Interviewer: The target is a bacterial protein containing a TipAS antibiotic-recognition domain: MFEKHYTPEQLQQLKARREALGEEAIRQVEAEWPQLIARVRAEMDQGTDPTIEPVRSLAMRWRELLKAFTGGDPGIEGALNATHQQEPEVAAKHGLDPSLFAYIGKAMASLEQQA

The starting design is an 87-residue minibinder: SEEELRREVERLFEELRSHIPRVGRLLERARARGNPEAEMRARLLMVMIEILIEAISKRSLEEQIELSRRLIERIEAWLRSIEEQLS

This is the structural model for those sequences.
Amino acid sequence: MFEKHYTPEQLQQLKARREALGEEAIRQVEAEWPQLIARVRAEMDQGTDPTIEPVRSLAMRWRELLKAFTGGDPGIEGALNATHQQEPEVAAKHGLDPSLFAYIGKAMASLEQQA
Amino acid sequence: SEEELRREVERLFEELRSHIPRVGRLLERARARGNPEAEMRARLLMVMIEILIEAISKRSLEEQIELSRRLIERIEAWLRSIEEQLS
Repeated sequence: MFEKHYTPEQLQQLKARREALGEEAIRQVEAEWPQLIARVRAEMDQGTDPTIEPVRSLAMRWRELLKAFTGGDPGIEGALNATHQQEPEVAAKHGLDPSLFAYIGKAMASLEQQA
Repeated sequence: SEEELRREVERLFEELRSHIPRVGRLLERARARGNPEAEMRARLLMVMIEILIEAISKRSLEEQIELSRRLIERIEAWLRSIEEQLS
């Protein structure tokens, strides 16, 4: 594809523009929860180990989409991370598949162990 | 005083929980419109409210107040975002 030859100033400007446009584009892409859930469900149905690829990448995207919910607030994110064990029960209460929540929860927990 | 802090926490948790039926009405609108993204966001918001109330309840009373106030702001932002998605 195209080879990128940019000066340091051009790289800084591209980075700033990417951050401004990327936040909107990422939020729009990240707002595609049905697609992400369908991909996670497909891996779960195949019996894929949630602690390795490709589920690790899906878990990272799940975590990124959760940042749109938390606003990136470290206190809120810390509180959310502390409740992994109860998410499947609460998910079922609100009509979400508890098995899928348990599966992706394992994947997200494994990201913190290897980070 | 500690009693004043506990009363404020109770008020904030009651306010947090009061959003669940409000989000439930958005969920029904999203289902009626056939908008699965909005439907999923509404369901996740209800899950997040319950999970976070439980997690916040384990912090110091002062943290519970601070986190609950910020969480209310996040919930309102989510609600507006979902409402825009359905308008």

Where do they meet?

Designer: The binder's second helix lies across a hydrophobic surface formed by target Trp33, Ile37, Phe69, Leu80, Val90, Leu96 and Phe101, bordered by the polar Glu87, Lys93 and His94. Its third helix meets the target from Ala68 to Gly75. Every structure and outcome here is a prediction, with no measured affinity behind it. Substitutions always refer to the binder, and the residues they touch belong to the target.

Interviewer: Round one makes Pro36Phe and Met40His in the second helix. Pro36 touches target Pro34, and Met40 touches Trp33, Ile37 and Leu96. Is this variant predicted to bind less well than the start?

Designer: Yes, much weaker binding is predicted. Phe36 still meets Pro34, but His40 leaves Ile37 and Leu96. That lost packing may contribute, though the two substitutions cannot be separated. The start remains the running best.

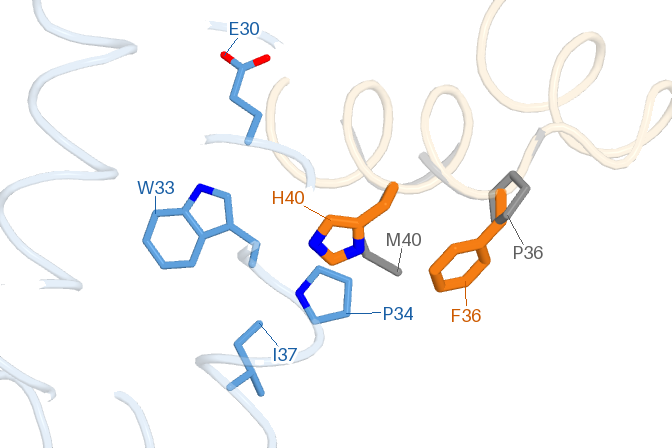
Met40His and Pro36Phe near target Trp33, Pro34 and Ile37, with the old binder laid onto the new pose, old side chains gray, new ones orange and target residues blue. Throughout, dashed lines are the polar contacts of just the one model drawn; the description keeps to bonds found in a majority of the models.

Interviewer: Next come Met40Phe, Val47Tyr and Met48Leu. Met40 sits as before, Val47 touches target Val90 and His94, and Met48 touches Phe69 and Leu80. Is predicted binding up, down or flat?

Designer: Up, by prediction, and all three carry forward. Phe40 adds target Phe101, while Leu48 keeps only Phe69. Tyr47 hydrogen-bonds to Gln86 and spreads across Glu87, Val90, Ala91, Leu96 and Phe101. The two rings plausibly fill this hydrophobic patch more fully.

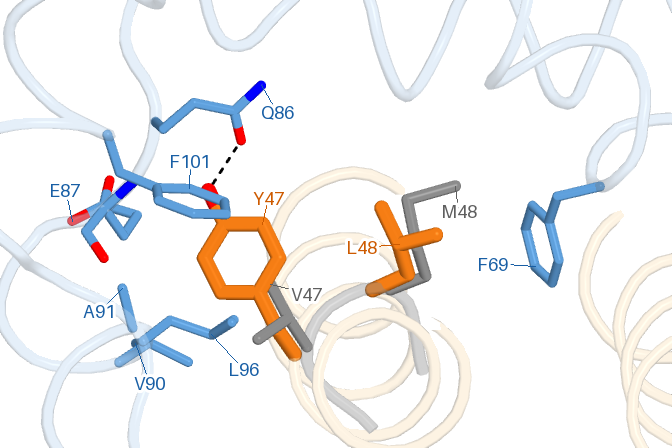
Val47Tyr and Met48Leu with target Phe69, Gln86, Val90, Leu96 and Phe101.

Interviewer: In the third helix, Leu71 rests on target Phe69 and Ile76, and Ile75 grazes Phe69. Tell me whether Leu71Phe with Ile75Gly affects binding.

Designer: It seems to: predicted binding weakens. The binder shifts, Phe71 adds target Thr70, and Gly75 makes no lasting contact. Glycine's flexibility may unsettle this part of the helix.

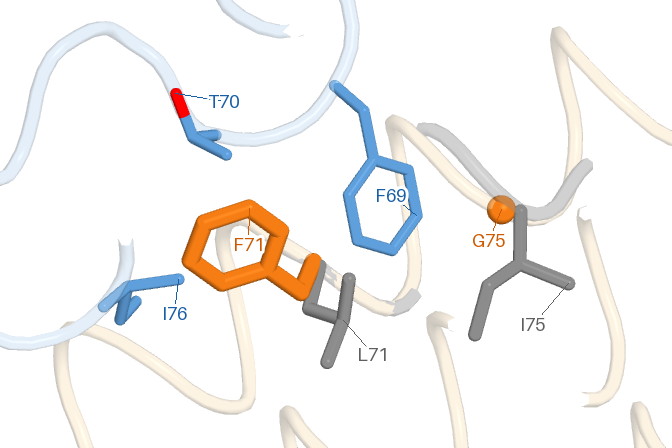
Leu71Phe and Ile75Gly with target Phe69, Thr70 and Ile76.

Interviewer: Would Glu37Asp with Leu52Arg be a step backward? Glu37 touches target Ala31, Trp33 and Pro34, bonding to the Trp33 backbone, and Leu52 meets Phe69, Ala79 and Leu80.

Designer: Yes, predicted binding worsens greatly. The binder's placement is too uncertain to assign new contacts. Burying arginine's charge against a hydrophobic surface is a likely cost.

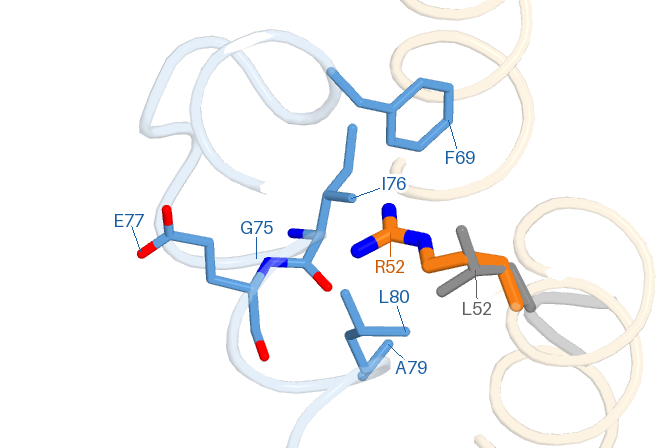
Leu52Arg laid onto the earlier design's pose, near target Phe69, Ile76, Ala79 and Leu80.

Interviewer: Could you say whether Arg41Gln, Ile51Leu, Leu52Ile and Glu54Lys together are favourable? Arg41 touches target Trp33, Ile51 meets Leu80, Glu87 and Val90, Leu52 sits as before, and Glu54 has no steady partner.

Designer: Favourable, as modelled, making this the running best. Lys54 forms a salt bridge with target Glu87, and Leu51 trades Val90 for Thr83. Ile52 keeps the same partners, while Gln41 only brushes Trp33. Reversing the charge beside an acidic target residue could explain the gain, although it is not isolated.

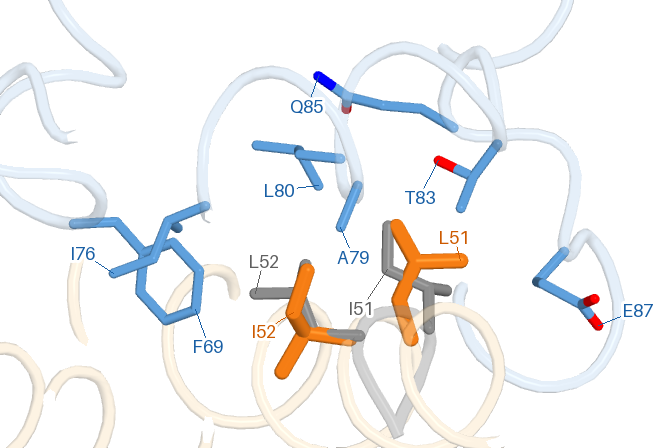
Ile51Leu and Leu52Ile with target Phe69, Ala79, Leu80, Thr83 and Glu87.

Interviewer: Tyr47 now covers target Val90, Ala91, Leu96 and Phe101. Arg74 bonds to the backbone of Ala68 and Phe69 and lies along Phe69 to Gly71. Estimate whether Tyr47Thr with Arg74Tyr improves, impairs or maintains binding.

Designer: It is predicted to impair it severely. In a shifted pose, Thr47 reaches only Val90 and Ala91. Tyr74 touches Ala25, Val29, Ala68 and Phe69 without the backbone bonds. Both the lost packing and the lost hydrogen bonds probably matter.

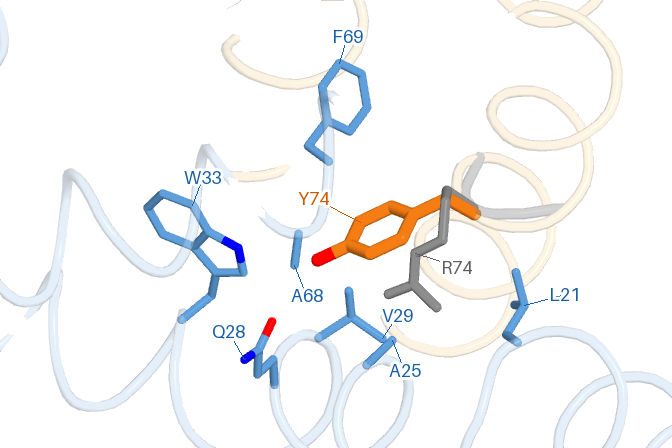
Arg74Tyr with target Ala25, Val29, Ala68 and Phe69.

Interviewer: Round seven combines Glu37His, Tyr47Asn and Trp78Leu. Glu37 lies along target Glu32 to Pro34, Tyr47 covers its patch, and Trp78 touches Ala68 and Phe69. Is this variant expected to bind less well than the running best?

Designer: Yes, far weaker binding is predicted. His37 meets Val29, Glu30 and Trp33, and Leu78 keeps only Phe69. Asn47 hydrogen-bonds to His94 but abandons the hydrophobic patch, which looks like a poor exchange.

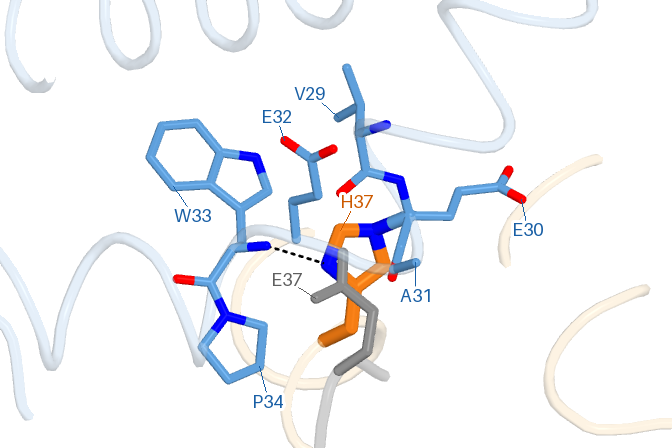
Glu37His with target Val29, Glu30, Trp33 and Pro34.

Interviewer: Leu44 sits against target Trp33 and Phe101, and Lys54 pairs with Glu87. Up, down or flat after Leu44Val and Lys54His?

Designer: Sharply down in the prediction, and no reliable arrangement of the complex emerges. Valine may be too short to reach both rings, and a mostly neutral histidine would be a poor salt-bridge partner.

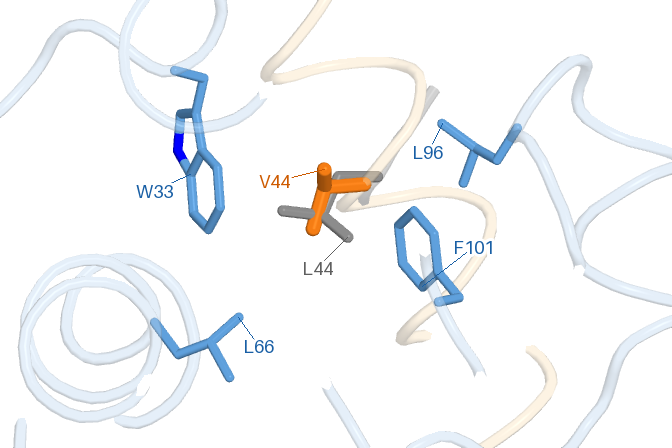
Leu44Val laid onto the earlier design's pose, near target Trp33, Leu66, Leu96 and Phe101.

Interviewer: Do Gln41Tyr, Met46Tyr, Tyr47Val and Arg70Asn affect binding? Gln41 brushes target Trp33, Met46 touches His94, Tyr47 is on its patch, and Arg70 forms a salt bridge with Asp73.

Designer: They seem to: computed binding weakens greatly. Tyr41 rests on Trp33 and Tyr46 on His94. Val47 keeps most of the patch, exchanging Ala91 for His94, while Asn70 merely grazes Arg18. Less bulk at 47 and the missing salt bridge are plausible costs.

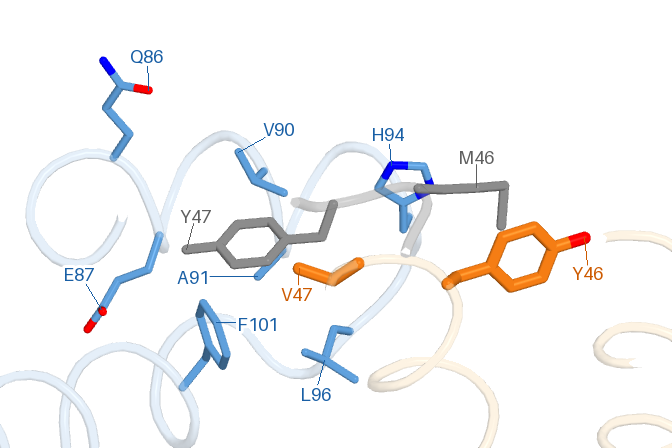
Tyr47Val and Met46Tyr with target Val90, Ala91, His94, Leu96 and Phe101.

Interviewer: Arg43 bonds to the target's His94 backbone and touches Leu96, Leu51 meets Leu80, Thr83 and Glu87, and Ser81 has no regular contact. Would Arg43Lys, Leu51Met and Ser81Arg be a step backward?

Designer: Yes, a long one, as modelled. Lys43 bonds to the Gly95 backbone instead, and Met51 touches Thr83 and Val90, leaving Leu80. Arg81 gains a salt bridge with Glu30, which apparently cannot offset the disturbance along the second helix.

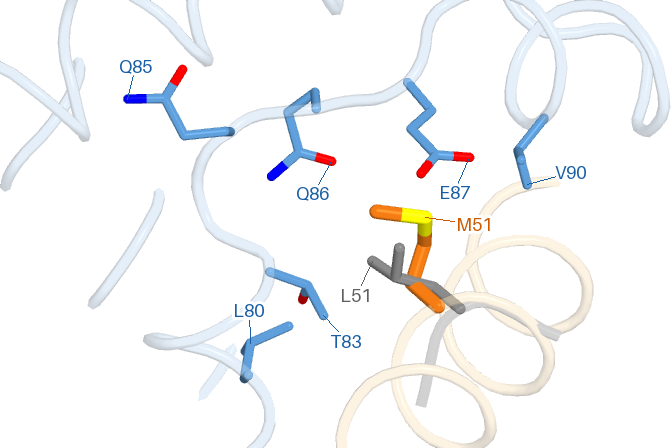
Leu51Met with target Leu80, Thr83, Glu87 and Val90.

Interviewer: Take Glu37Lys, Phe40Glu, Glu50Gln and Leu71Tyr. Glu37 lies along target Glu32 to Pro34, and Phe40 covers Trp33, Ile37, Leu96 and Phe101. Glu50 touches Val90, pairs with Lys93 and bonds to His94, while Leu71 meets Phe69 and Ile76. Is the change favourable?

Designer: It is predicted to be neutral, so the running best stays. The pose moves, leaving Lys37 on Pro34, Glu40 on Pro34 and Ile37, and Gln50 on His94. Tyr71 bonds to the target's Thr70 backbone, and binder Gln41 to that of Glu30. These may compensate, but the contacts do not really explain why so much loss is tolerated.

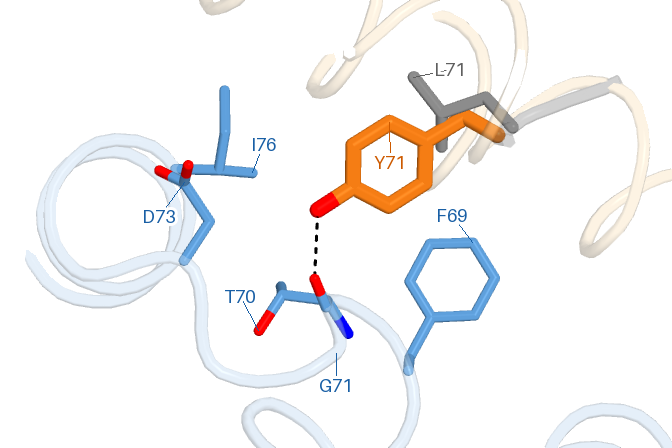
Leu71Tyr with target Phe69, Thr70 and Ile76.

Interviewer: Leu45 touches target Phe69, and Ala55 touches Ala79. Estimate whether Leu45Gly with Ala55Gly improves, impairs or maintains binding.

Designer: It is expected to improve it, and both enter the running best. The glycines hardly contact the target, but binder Leu44 and Leu48 now reach target Leu66, and binder Ile49 meets Phe69. Glycine usually destabilises a helix, yet removing bulk here may let its neighbours settle closer.

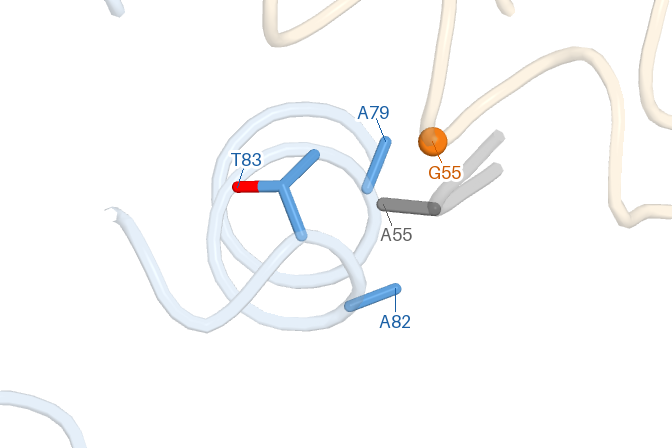
Ala55Gly with target Ala79, Ala82 and Thr83.

Interviewer: Next are Leu51Ile, Ile52Leu, Leu71Phe and Ile75Val. Leu51 touches target Leu80, Thr83, Glu87 and Val90, and Ile52 meets Phe69, Ile76 and Leu80. Leu71 rests on Ile76, and Ile75 skims Phe69. Is this variant predicted to bind less well than the running best?

Designer: Yes, weaker binding is predicted. Ile51 adds His84 and a backbone hydrogen bond to Thr83, Leu52 adds Ala79, Phe71 adds Phe69, and Val75 still skims it. However, binder Lys54 loses its salt bridge with target Glu87, which may outweigh the additions.

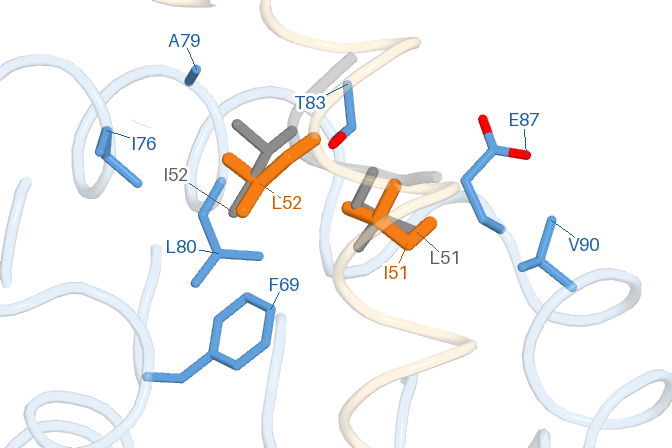
Leu51Ile and Ile52Leu with target Phe69, Leu80, Thr83 and Glu87.

Interviewer: Tyr47 still covers target Val90, Ala91, Leu96 and Phe101, and Ile49 touches Phe69. Up, down or flat after Tyr47His and Ile49Met?

Designer: Down, by prediction. Both keep their partners, and His47 even bonds to the Ala91 backbone, though binder Lys58 loses its bond to target Ala82. The contacts explain little, but a smaller, more polar ring may suit this patch less well.

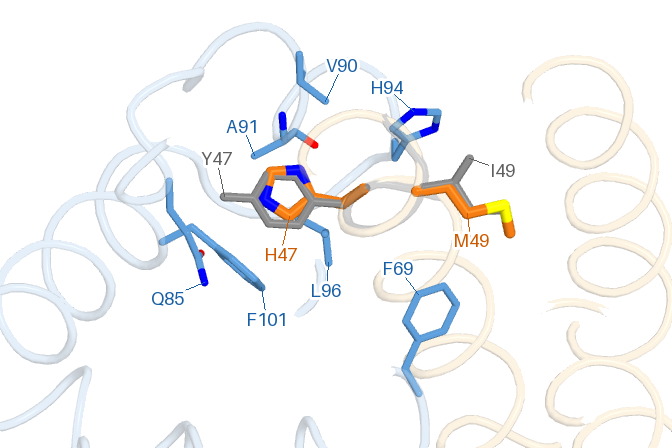
Tyr47His and Ile49Met with target Phe69, Val90, Ala91, Leu96 and Phe101.

Interviewer: Arg43 touches target Phe2, Gly95 and Leu96 and bonds to the His94 backbone, while Trp78 rests on Phe69. Tell me whether Arg43Tyr with Trp78Phe affects binding.

Designer: It seems to: modelled binding falls steeply. Phe78 keeps Phe69, but Tyr43 lies on Leu96 and Phe101 and bonds to the Asp97 backbone. Binder Phe40 loses Leu96 and Tyr47 loses Val90, suggesting that the new ring crowds them.

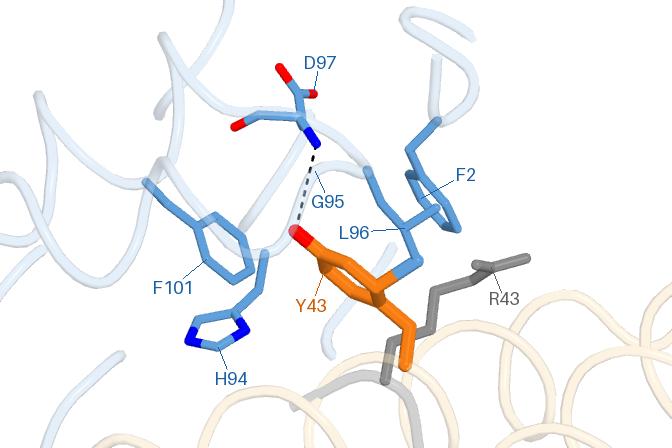
Arg43Tyr with target His94, Leu96, Asp97 and Phe101.

Interviewer: Leu48 sits among target Leu66, Phe69 and Leu80, and Leu67 touches Gly75. Would Leu48Phe with Leu67Met be a step backward?

Designer: Yes, predicted binding is much worse. Both keep their partners, but binder Phe40 loses target Phe101 and Leu44 loses Leu66. A bulky ring at 48 may prop the helix away from the surface.

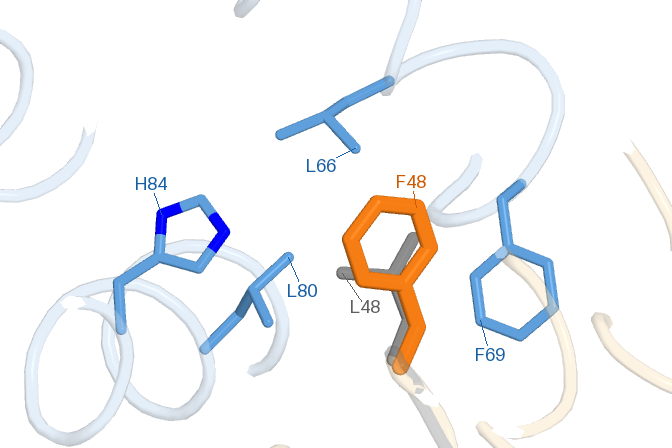
Leu48Phe with target Leu66, Phe69, Leu80 and His84.

Interviewer: Are Glu39Tyr, Phe40Ser, Leu48Trp and Leu71Phe favourable together? Glu39 has no steady partner, Phe40 covers target Trp33, Ile37, Leu96 and Phe101, Leu48 sits as before, and Leu71 touches Ile76.

Designer: No, they are computed to be strongly unfavourable. The binder shifts, with Tyr39 reaching Ile26 and Glu30, Trp48 adding Trp33 and Leu65, and Phe71 adding Phe69. Ser40 makes only glancing contacts, and binder Arg43 lets go of target His94 to Leu96. Excess bulk at 48 may again displace the helix.

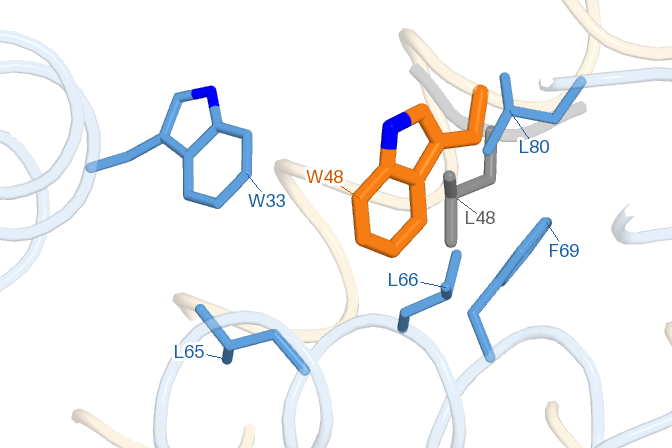
Leu48Trp with target Trp33, Leu65, Leu66, Phe69 and Leu80.

Interviewer: Estimate the effect of Leu44Asn, Tyr47Ile, Gly55Val and Leu79Ile. Leu44 touches target Trp33, Leu66 and Phe101, Tyr47 covers its patch, and Gly55 brushes Ala79, Ala82 and Thr83. Binder Leu79 has no lasting contact.

Designer: They are predicted to impair binding badly. In an altered pose, Asn44 bonds to the Trp33 backbone, Ile47 moves to Pro34, and Val55 meets Ala79, Thr83 and Glu87. Ile79 stays unengaged. Binder Phe40 loses Trp33, Ile37 and Leu96, so the hydrophobic centre appears to come apart.

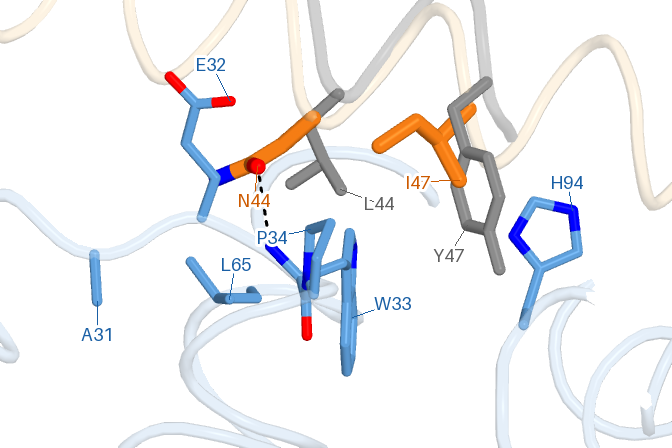
Tyr47Ile and Leu44Asn with target Glu32, Trp33 and Pro34.

Interviewer: Arg43 still holds target Phe2 and His94 to Leu96, and Trp78 rests on Phe69. Is the variant with Arg43Leu and Trp78Leu expected to bind less well than the running best?

Designer: Yes, much weaker binding is predicted. Leu78 keeps Phe69, while Leu43 retains only Leu96, and binder Glu50 loses its bond to target His94. Leucine's side chain cannot supply arginine's hydrogen bond, a plausible cause, though the smaller residue at 78 may also count.

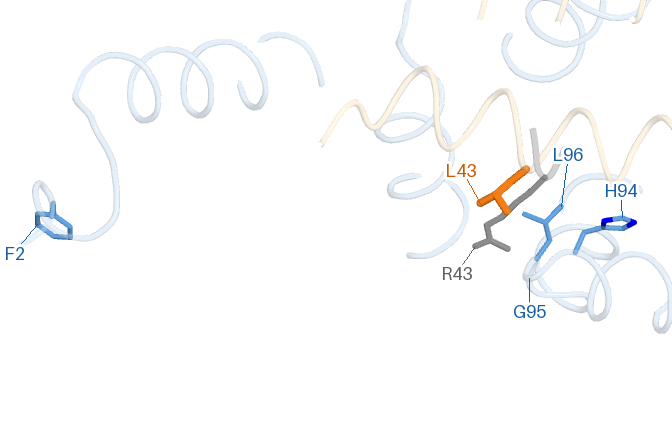
Arg43Leu with target Phe2, His94, Gly95 and Leu96.

Interviewer: Which design stands best overall?

Designer: The one from round twelve, predicted to bind far better than the start, with a confidently modelled interface. It carries Met40Phe, Arg41Gln, Leu45Gly, Val47Tyr, Met48Leu, Ile51Leu, Leu52Ile, Glu54Lys and Ala55Gly.

Its sequence is: SEEELRREVERLFEELRSHIPRVGRLLERARARGNPEAEFQARLGMYLIELIIKGISKRSLEEQIELSRRLIERIEAWLRSIEEQLS

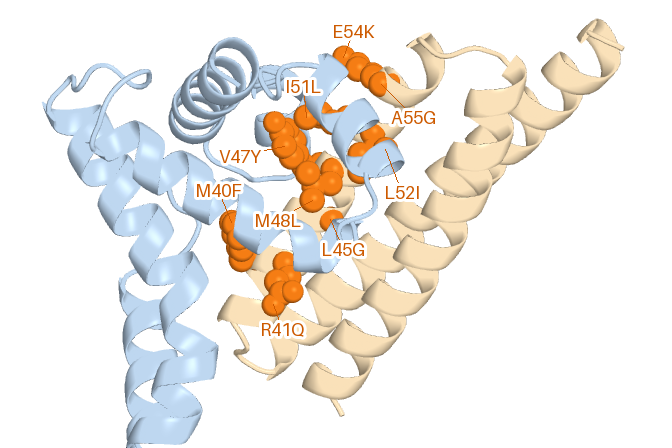
The final complex, with the target pale blue, the binder pale orange and side chains that differ from the start as orange spheres.

Interviewer: What does this target want from a binder?

Designer: Substitutions always come in groups here, so each preference is an inference. The predictions favour a closely fitted hydrophobic face on the second helix. Tyrosine at 47 covers target Val90, Ala91, Leu96 and Phe101, with Phe40 and Leu44 against target Trp33 and Phe101. Medium aliphatic side chains at 48, 51 and 52 suit the surface around target Leu80, and glycines at 45 and 55 seem to leave room.

Around that face, they favour matched polar partners: binder Glu50, Lys54 and Arg70 opposite target Lys93, Glu87 and Asp73, and arginines at 43 and 74 bonding to the target backbone. On the third helix, Leu71 and Trp78 cover target Ile76 and Phe69. Positions 40, 50 and 71 show some latitude, since one variant changing all three comes out level.

The predictions disfavour variants that shrink 44, 47 or 78, replace Arg43, put an aromatic ring at 48 or place arginine at 52. Extra contacts at the edge do not appear to repay a disturbed fit at the centre.